The target is an Rrf2 family transcriptional regulator from Anaerostipes.

Target sequence: MLISRETDYALRILRALSDGEKRSIEEICSLEATPKQFAYRIIKKLEKAGWIIIMRGAEGGCRLTADLHDVSLYDLIHGLGSDFCINACFQEGYECTRASVCEDPCHIKKGLIRVQESLEKELKDVNLHSLIFGTQD

Starting minibinder sequence: SEERAARIRDAILFSFYEAFDEYGLDDVYDEQFERLERLMKKYSLEESLERLREEAEREGREELVEAYDEILEEAERILEEAAQ

Here is the predicted structure of the unmutated complex.
Amino acid sequence: MLISRETDYALRILRALSDGEKRSIEEICSLEATPKQFAYRIIKKLEKAGWIIIMRGAEGGCRLTADLHDVSLYDLIHGLGSDFCINACFQEGYECTRASVCEDPCHIKKGLIRVQESLEKELKDVNLHSLIFGTQD
Amino acid sequence: SEERAARIRDAILFSFYEAFDEYGLDDVYDEQFERLERLMKKYSLEESLERLREEAEREGREELVEAYDEILEEAERILEEAAQ
């Protein structure tokens, strides 16, 4: 899938926090039917990206700190540590099976760069508020 | 209250995730969390963590034992704070 399950669950978590309320992970997971093991991992990544705050201890919980109009779907995918790649050639550490017989540059990869860039532009043009609440253009 | 109990469990489970990250145990996090959830059907969160530590020790997984020691120490601290 082009949009990972981790990205989908992250959108659900951000939706549960979108009213500005402080919520426990159990509350978030109940509201959005998200598995707890994914939720703890994803919420830590969202905190590291600066989009939520986690309050620790007995008085803890999670709360949204970002304006979701200012966070793109591209930002979310990359903040979760994911790479959005249309082809294996774009993945870090890729070794082409034809490297010994191909001369540089690879014309297939060169042609696909334009498609990759176009998709990245589209992902940057979608903000999370519009995506969650259905106000996309 | 149930809300307060949930917040205490959250705090302990965040320390669970953080310890696995600190000790470089990301590759076994999902497996261990699933074991934790199964144990929690029978036991408290703290008892479940103690049993997971014992399992790790029997399996010779030294870094995992160290992670669980840290998790249990933090869980005790959180529970003591909540009792005040």
């Amino acid at each position: 899938m082009l949009i990972s399950r981790e990205t989908d669950y992250a959108l659900r978590i951000l939706r549960a926090l979108s009213d500005g309320e402080k919520r426990s992970i159990e509350e978030i997971c109940s509201l959005e039917a998200t598995p707890k093991q994914f939720a703890y991992r994803i919420i830590k990544k969202l905190e590291k990206a600066g989009w939520i705050i986690i309050m620790r201890g007995a008085e803890g919980g999670c709360r949204l700190t970002a304006d979701l109009h200012d966070v793109s779907l591209y930002d979310l995918i990359h903040g979760l540590g994911s790479d959005f790649c249309i082809n294996a050639c774009f993945q870090e550490g890729y070794e082409c099976t034809r490297a010994s017989v191909c001369e540089d540059p690879c014309h297939i990869k060169k042609g696909l760069i334009r498609v990759q860039e176009s998709l990245e532009k589209e992902l940057k043009d979608v903000n999370l508020h519009s995506l969650i609440f259905g106000t996309q253009d | 209250s149930e809300e307060r109990a949930a917040r205490i469990r959250d705090a302990i489970l965040f320390s669970f995730y953080e310890a696995f990250d600190e000790y470089g145990l990301d590759d076994v996090y999902d497996e261990q969390f699933e074991r934790l959830e199964r144990l929690m059907k029978k036991y408290s969160l703290e008892e479940s963590l103690e049993r997971l530590r014992e399992e790790a020790e029997r399996e010779g997984r030294e870094e995992l034992v160290e992670a669980y020691d840290e998790i249990l120490e933090e869980a005790e601290r959180i529970l003591e704070e909540a009792a005040q």

All structures and changes in binding described here are computed predictions, with no measurements behind them.

The first trial makes two replacements in the binder, F14Y and Y29M. Phe14, on helix 1, nestles among the target's Ile25, Tyr40, Ile43 and Ile54. The binder's Tyr29, on helix 2, lies against target Gln37 and Arg41 and hydrogen-bonds to the Gln37 backbone. The pair is predicted to destabilize the complex severely, so the starting design remains the running best. No reliable bound arrangement emerges. A hydroxyl may be costly to bury in the greasy patch around position 14, though either replacement could be responsible.

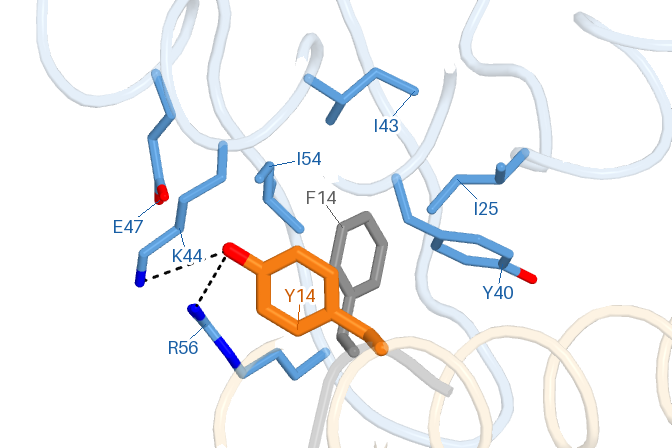
F14Y beside target Ile25, Tyr40, Ile43 and Ile54, with the old side chain in gray, the new one in orange and target residues in blue. Each close-up shows one of several predicted models, with close polar atoms joined by dashes; the description keeps to bonds found in a majority of the models.

Next come D10Y and A11Q, both on helix 1. The binder's Asp10 rests against target Ser24 and Ile25, hydrogen-bonds to the Ile25 backbone and Tyr40, and sits near the similarly charged Glu26. Its neighbor Ala11 just grazes target Gly57. The modelled interface deteriorates sharply, and the binder's placement becomes uncertain. Both new side chains are larger, and there may be too little room for them so near the target's backbone.

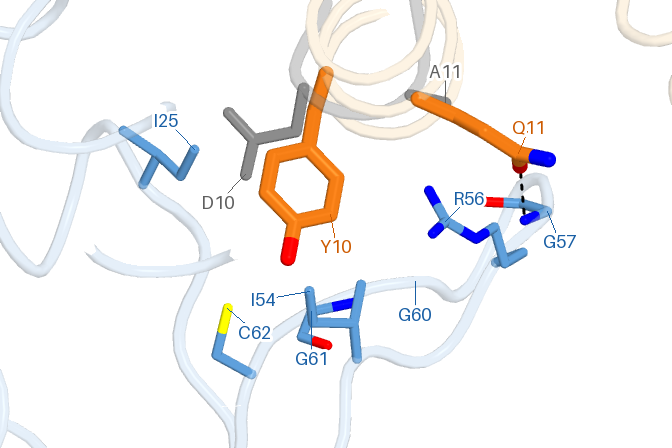
D10Y and A11Q with target Ile25, Ile54, Arg56, Gly57 and Gly60.

The third trial combines R4K, F14H and F33Y. The binder's Arg4 brushes target Ala58, Phe14 occupies the hydrophobic patch, and Phe33, on helix 2, leans on target Lys36, Gln37 and Tyr40. Together these replacements are predicted to impair binding greatly. There are no dependable new contacts to inspect, but both phenylalanines become more polar, which plausibly suits their surroundings less well.

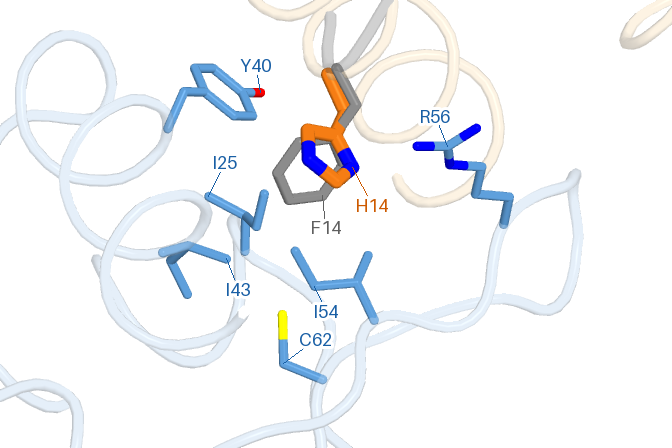
F14H among target Ile25, Tyr40, Ile43 and Ile54.

E18D and F33K follow. Glu18, on the binder's helix 1, forms salt bridges with target Lys44 and Arg56, while the binder's Phe33 covers target Lys36, Gln37 and Tyr40. This variant is predicted to destabilize the complex heavily and has no well-defined bound position. One likely cause is swapping an aromatic ring for a positive charge beside target Lys36, although the trial does not separate the replacements.

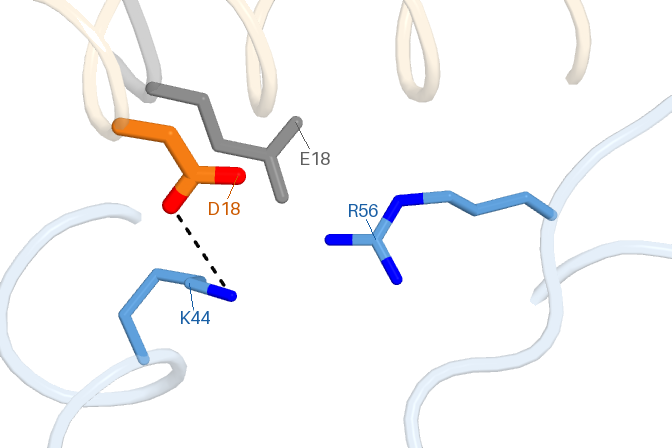
E18D with target Lys44 and Arg56.

The fifth trial puts R9A, D10Y and F14Y on helix 1. The binder's Arg9 makes a salt bridge with target Glu26, and its Asp10 and Phe14 both touch target Ile25 and Tyr40. The modelled interface deteriorates by a wide margin, leaving the docking unresolved. Both tyrosines have appeared in earlier setbacks, so crowding near target Ile25 is a reasonable suspicion. Removing the salt bridge may add to the cost.

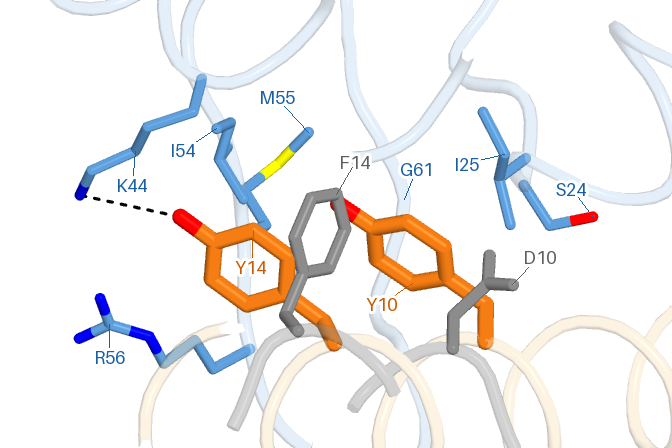
D10Y and F14Y near target Ser24, Ile25, Lys44, Ile54 and Arg56.

Trial six pairs D10I with A82L. The binder's Asp10 supplies hydrogen bonds to target Ile25 and Tyr40, whereas its Ala82, on helix 4, scarcely reaches target Ala58. The combination is predicted to impair binding, and its contacts cannot be assigned with confidence. Isoleucine's branched side chain cannot hydrogen-bond, which may be a poor match for exposed target backbone, though A82L could also contribute.

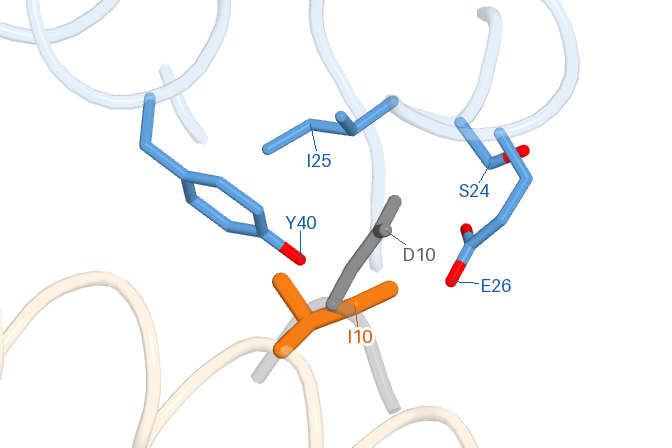
D10I beside target Ser24, Ile25, Glu26 and Tyr40.

The seventh trial brings I8M, F33L and E34T. Binder Ile8 sits against target Ala58, binder Phe33 meets target Lys36, Gln37 and Tyr40, and binder Glu34 skims target Gln37. These replacements are predicted to destabilize the complex substantially, and no trustworthy arrangement results. Leucine is still hydrophobic but may not reproduce the ring's broad, flat contact. The other replacements' share is unknown.

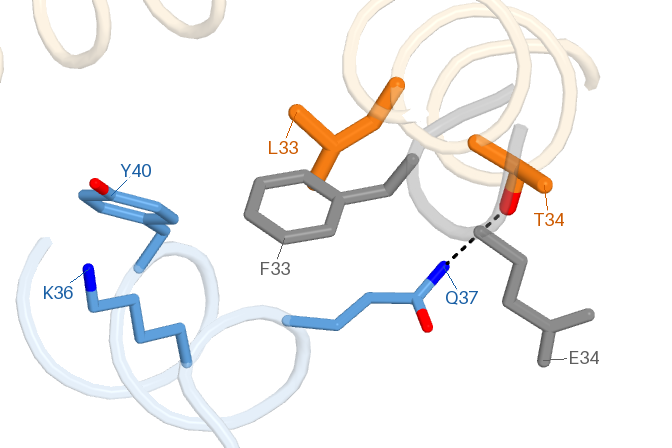
F33L and E34T opposite target Lys36, Gln37 and Tyr40.

Y29T is tried alone, removing the binder ring that lies along target Gln37 and Arg41 and hydrogen-bonds to the Gln37 backbone. The modelled interface deteriorates. With the new placement uncertain, contacts cannot settle why. Threonine is short, polar and a relatively poor helix former, so it may unsettle helix 2 as well as giving up the tyrosine's contacts.

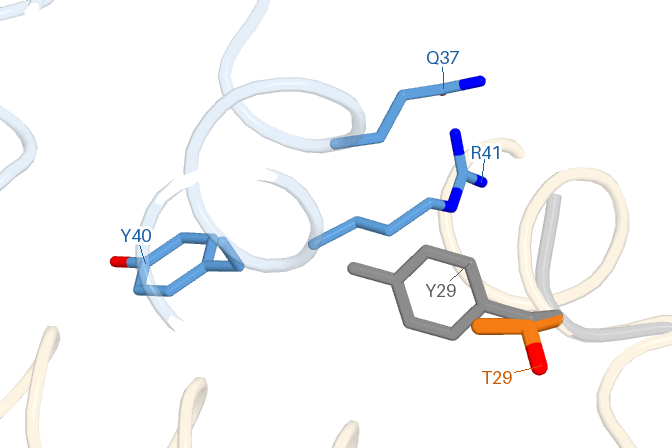
Y29T, overlaid on the earlier design's pose, with target Gln37, Tyr40 and Arg41.

Trial nine makes E18W, Y29S and F33L. The binder's Glu18 pairs with target Lys44 and Arg56, and its Tyr29 and Phe33 both lie against the target helix carrying Gln37. The set is predicted to impair binding severely, again without a clear docking position, and the starting design is still the running best. Losing a complementary charge along with two aromatic rings probably removes too much at once.

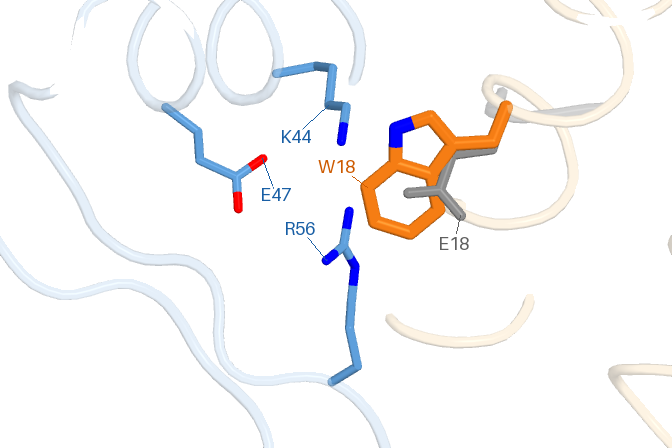
E18W, overlaid on the earlier design's pose, with target Lys44, Glu47 and Arg56.

The tenth trial is L13G, at a helix 1 leucine that rests on target Tyr40. Predicted binding is essentially unchanged, and the replacement is not kept. Glycine retains only a glancing contact with Tyr40, suggesting that the leucine's packing brings little net benefit.

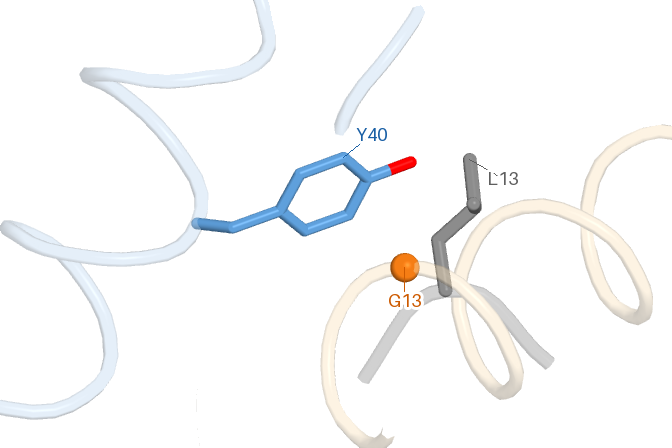
L13G beside target Tyr40.

R7S and Y17F come next, both on helix 1. The binder's Arg7 touches target Ala58 and Gly60, with its positive charge close to target Lys22. Binder Tyr17 lies against target Arg41 and Lys44. The pair is predicted to stabilize the complex, and this design becomes the running best. Ser7 keeps the loop contacts and adds a hydrogen bond to the target's Gly60 backbone, while Phe17 touches the same residues as the tyrosine did. Relief of charge repulsion and the new bond are plausible reasons, though Y17F may help too.

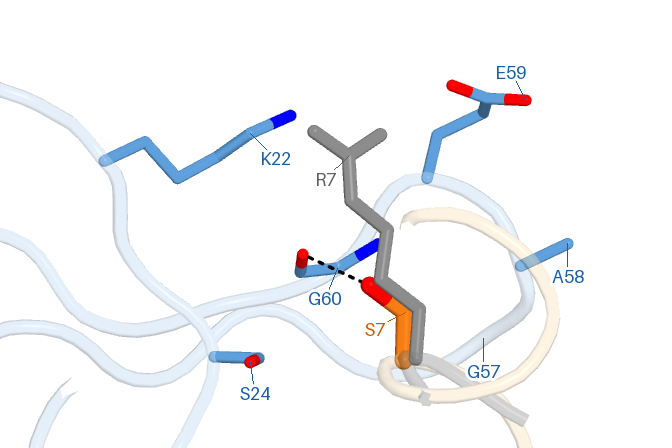
R7S with target Lys22, Ser24 and the loop from Gly57 to Gly60.

Trial twelve makes A19K, at a helix 1 alanine with no lasting contact with the target. The modelled interface holds steady, and the running best keeps its alanine. The lysine finds no consistent partner either, which probably explains the indifference.

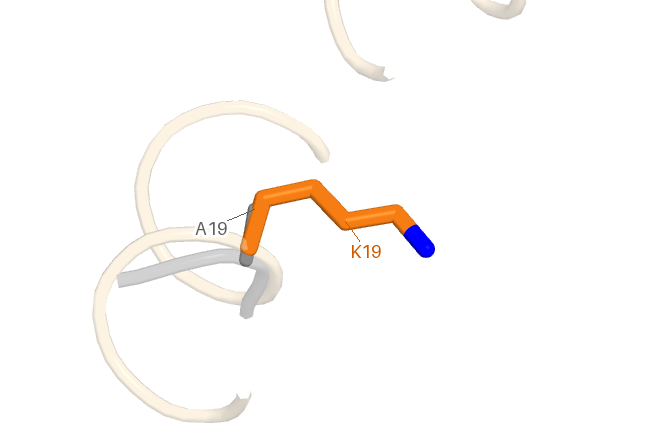
A19K, with no target residue near enough to draw.

The thirteenth trial applies L13G to the design carrying R7S and Y17F, where the binder's Leu13 still rests on target Tyr40. This time the replacement is predicted to improve binding, and it is carried forward. Gly13 hardly meets Tyr40, but contacts shift elsewhere. Binder Ala11 now touches target Arg56, and binder Glu37 forms a salt bridge with target Lys36. Binder Asp10 loses both its hydrogen bond to target Tyr40 and its unfavorable closeness to target Glu26. Removing the leucine may let the binder settle differently, with a benefit that appears to depend on the surrounding sequence.

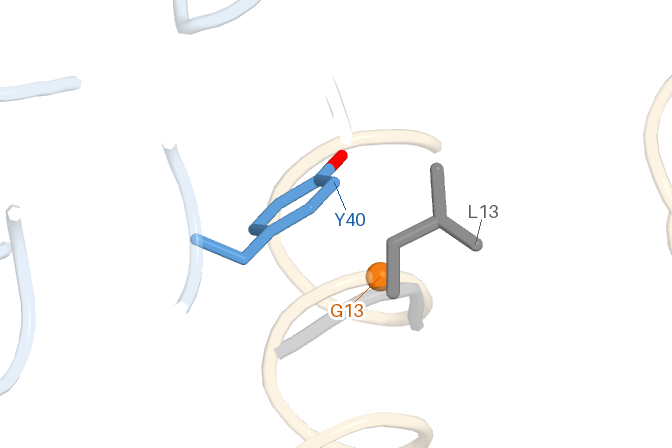
L13G and the target's Tyr40.

Trial fourteen combines I8V, D10S and S15A on helix 1. In the running best, Ile8 touches target Ala58, Asp10 lies against target Ser24 and Ile25 while bonding to the Ile25 backbone, and Ser15 grazes target Arg56. The modelled interface improves, and all three replacements are kept. Val8 holds the Ala58 contact, Ser10 preserves the packing and hydrogen bond with Ile25, and Ala15 has no regular partner.

Nearby, binder Ser7 gains a hydrogen bond to target Lys22 and trades contact with Ala58 for Glu59, while binder Arg9 settles against target Glu26. Binder Ala11 and Phe14 lose contact with target Arg56. A small, neutral serine may satisfy the target's backbone without the cost of burying a charge, but its effect is not isolated.

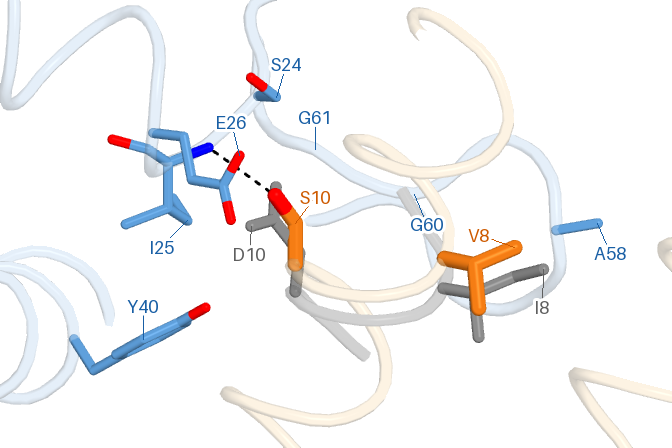
D10S and I8V with target Ser24, Ile25, Glu26, Ala58 and Gly60.

A11G, E18D and Y29L are then tried together. Binder Ala11 touches target Gly57. Binder Glu18 lies on target Lys44 and forms salt bridges with it and Arg56, close to the negative Glu47. Binder Tyr29 retains its contacts with target Gln37 and Arg41. The trio is predicted to stabilize the complex and joins the running best. Asp18 keeps the salt bridges without the close approach to Glu47. Gly11 only skims target Gly57 and Gly60, and Leu29 just reaches target Arg41.

Elsewhere, binder Ser7 exchanges its earlier contacts with target Gly60 for a hydrogen bond between their backbones. Binder Ser10 and Phe14 gain contact with target Gly60 and Gly61, respectively, while binder Arg4 leaves target Ala58. A closer fit to this loop and less repulsion could explain the gain. Leucine, which favors helices more than threonine does, may also make losing the tyrosine tolerable. In hindsight, F33K looks the likelier culprit in the fourth trial.

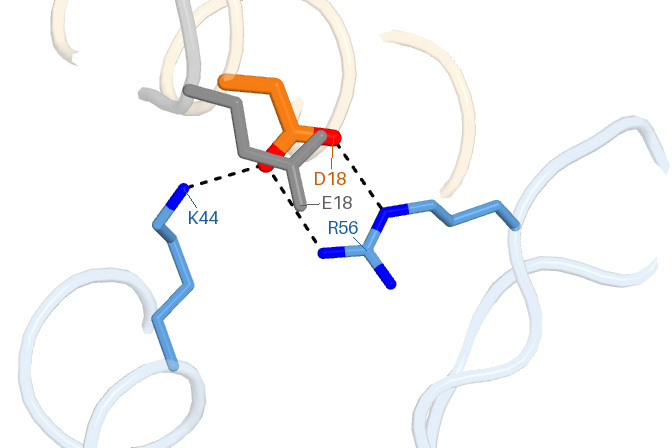
E18D alongside target Lys44 and Arg56.

Trial sixteen makes D18Q and I78S. The binder's Asp18 pairs with target Lys44 and Arg56, and its Ile78, on helix 4, covers target Gly57 and Ala58. These replacements are predicted to impair binding, and neither is kept. Gln18 offers only a hydrogen bond to Lys44, and Ser78 touches only Gly57. Binder Arg4 also loses a salt bridge with target Glu59, and binder Val8 parts from target Ala58. Binder Ser7 now rests against target Gly60 without the bond between their backbones. Lost charge pairing and a looser hold on the loop may both contribute.

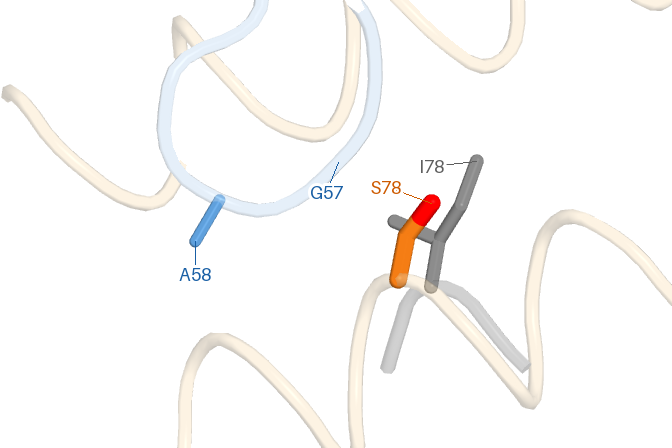
I78S beside target Gly57 and Ala58.

The best design overall comes from trial fifteen and carries R7S, I8V, D10S, A11G, L13G, S15A, Y17F, E18D and Y29L. Together they are predicted to improve binding greatly over the start, and the interface is modelled with confidence.

Final sequence: SEERAASVRSGIGFAFFDAFDEYGLDDVLDEQFERLERLMKKYSLEESLERLREEAEREGREELVEAYDEILEEAERILEEAAQ

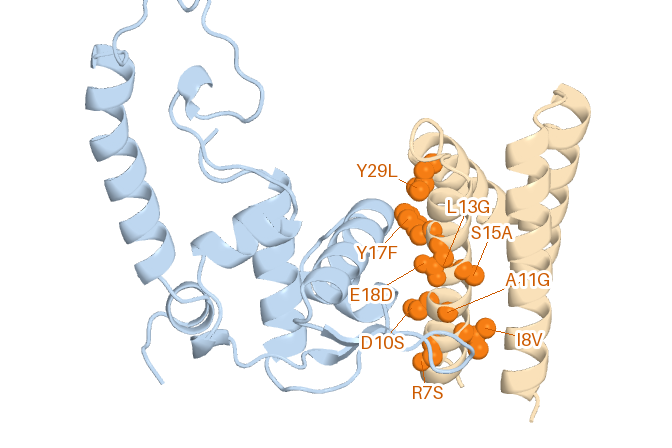
The whole final complex, with the target in pale blue, the binder in pale orange and side chains that differ from the start as orange spheres.

For this target, the predictions favor a binder anchored by nonpolar aromatic rings. Its Phe14 fills the patch formed by target Ile25, Tyr40, Ile43 and Ile54, while its Phe17 and Phe33 cover the target helix bearing Lys36, Gln37, Tyr40 and Arg41. Every variant replacing Phe14 or Phe33 is predicted to impair binding greatly, although each carries other replacements too.

Along helix 1, the predictions favor small residues: serines at binder positions 7 and 10 for hydrogen bonding, and glycines at 11 and 13, at least in this combination. These seem to allow a close approach to target Ile25 and the loop from Gly57 to Gly61, where the binder's Val8 and Ile78 add hydrophobic contact. Binder position 29 accommodates tyrosine or, in the final context, leucine.

Around that core, the favored charges complement the target's. Binder Asp18 pairs with target Lys44 and Arg56, and binder Asp21 also reaches Lys44. Binder Asp26 and Asp30 meet target Arg41, and binder Glu37 meets target Lys36. The binder's Arg4 and Arg9 answer target Glu59 and Glu26, respectively. The predictions argue against bulky side chains at binder position 10, polar rings at 14, an uncharged residue at 18, threonine at 29, and like charges beside target Lys22, Glu26, Lys36 or Glu47.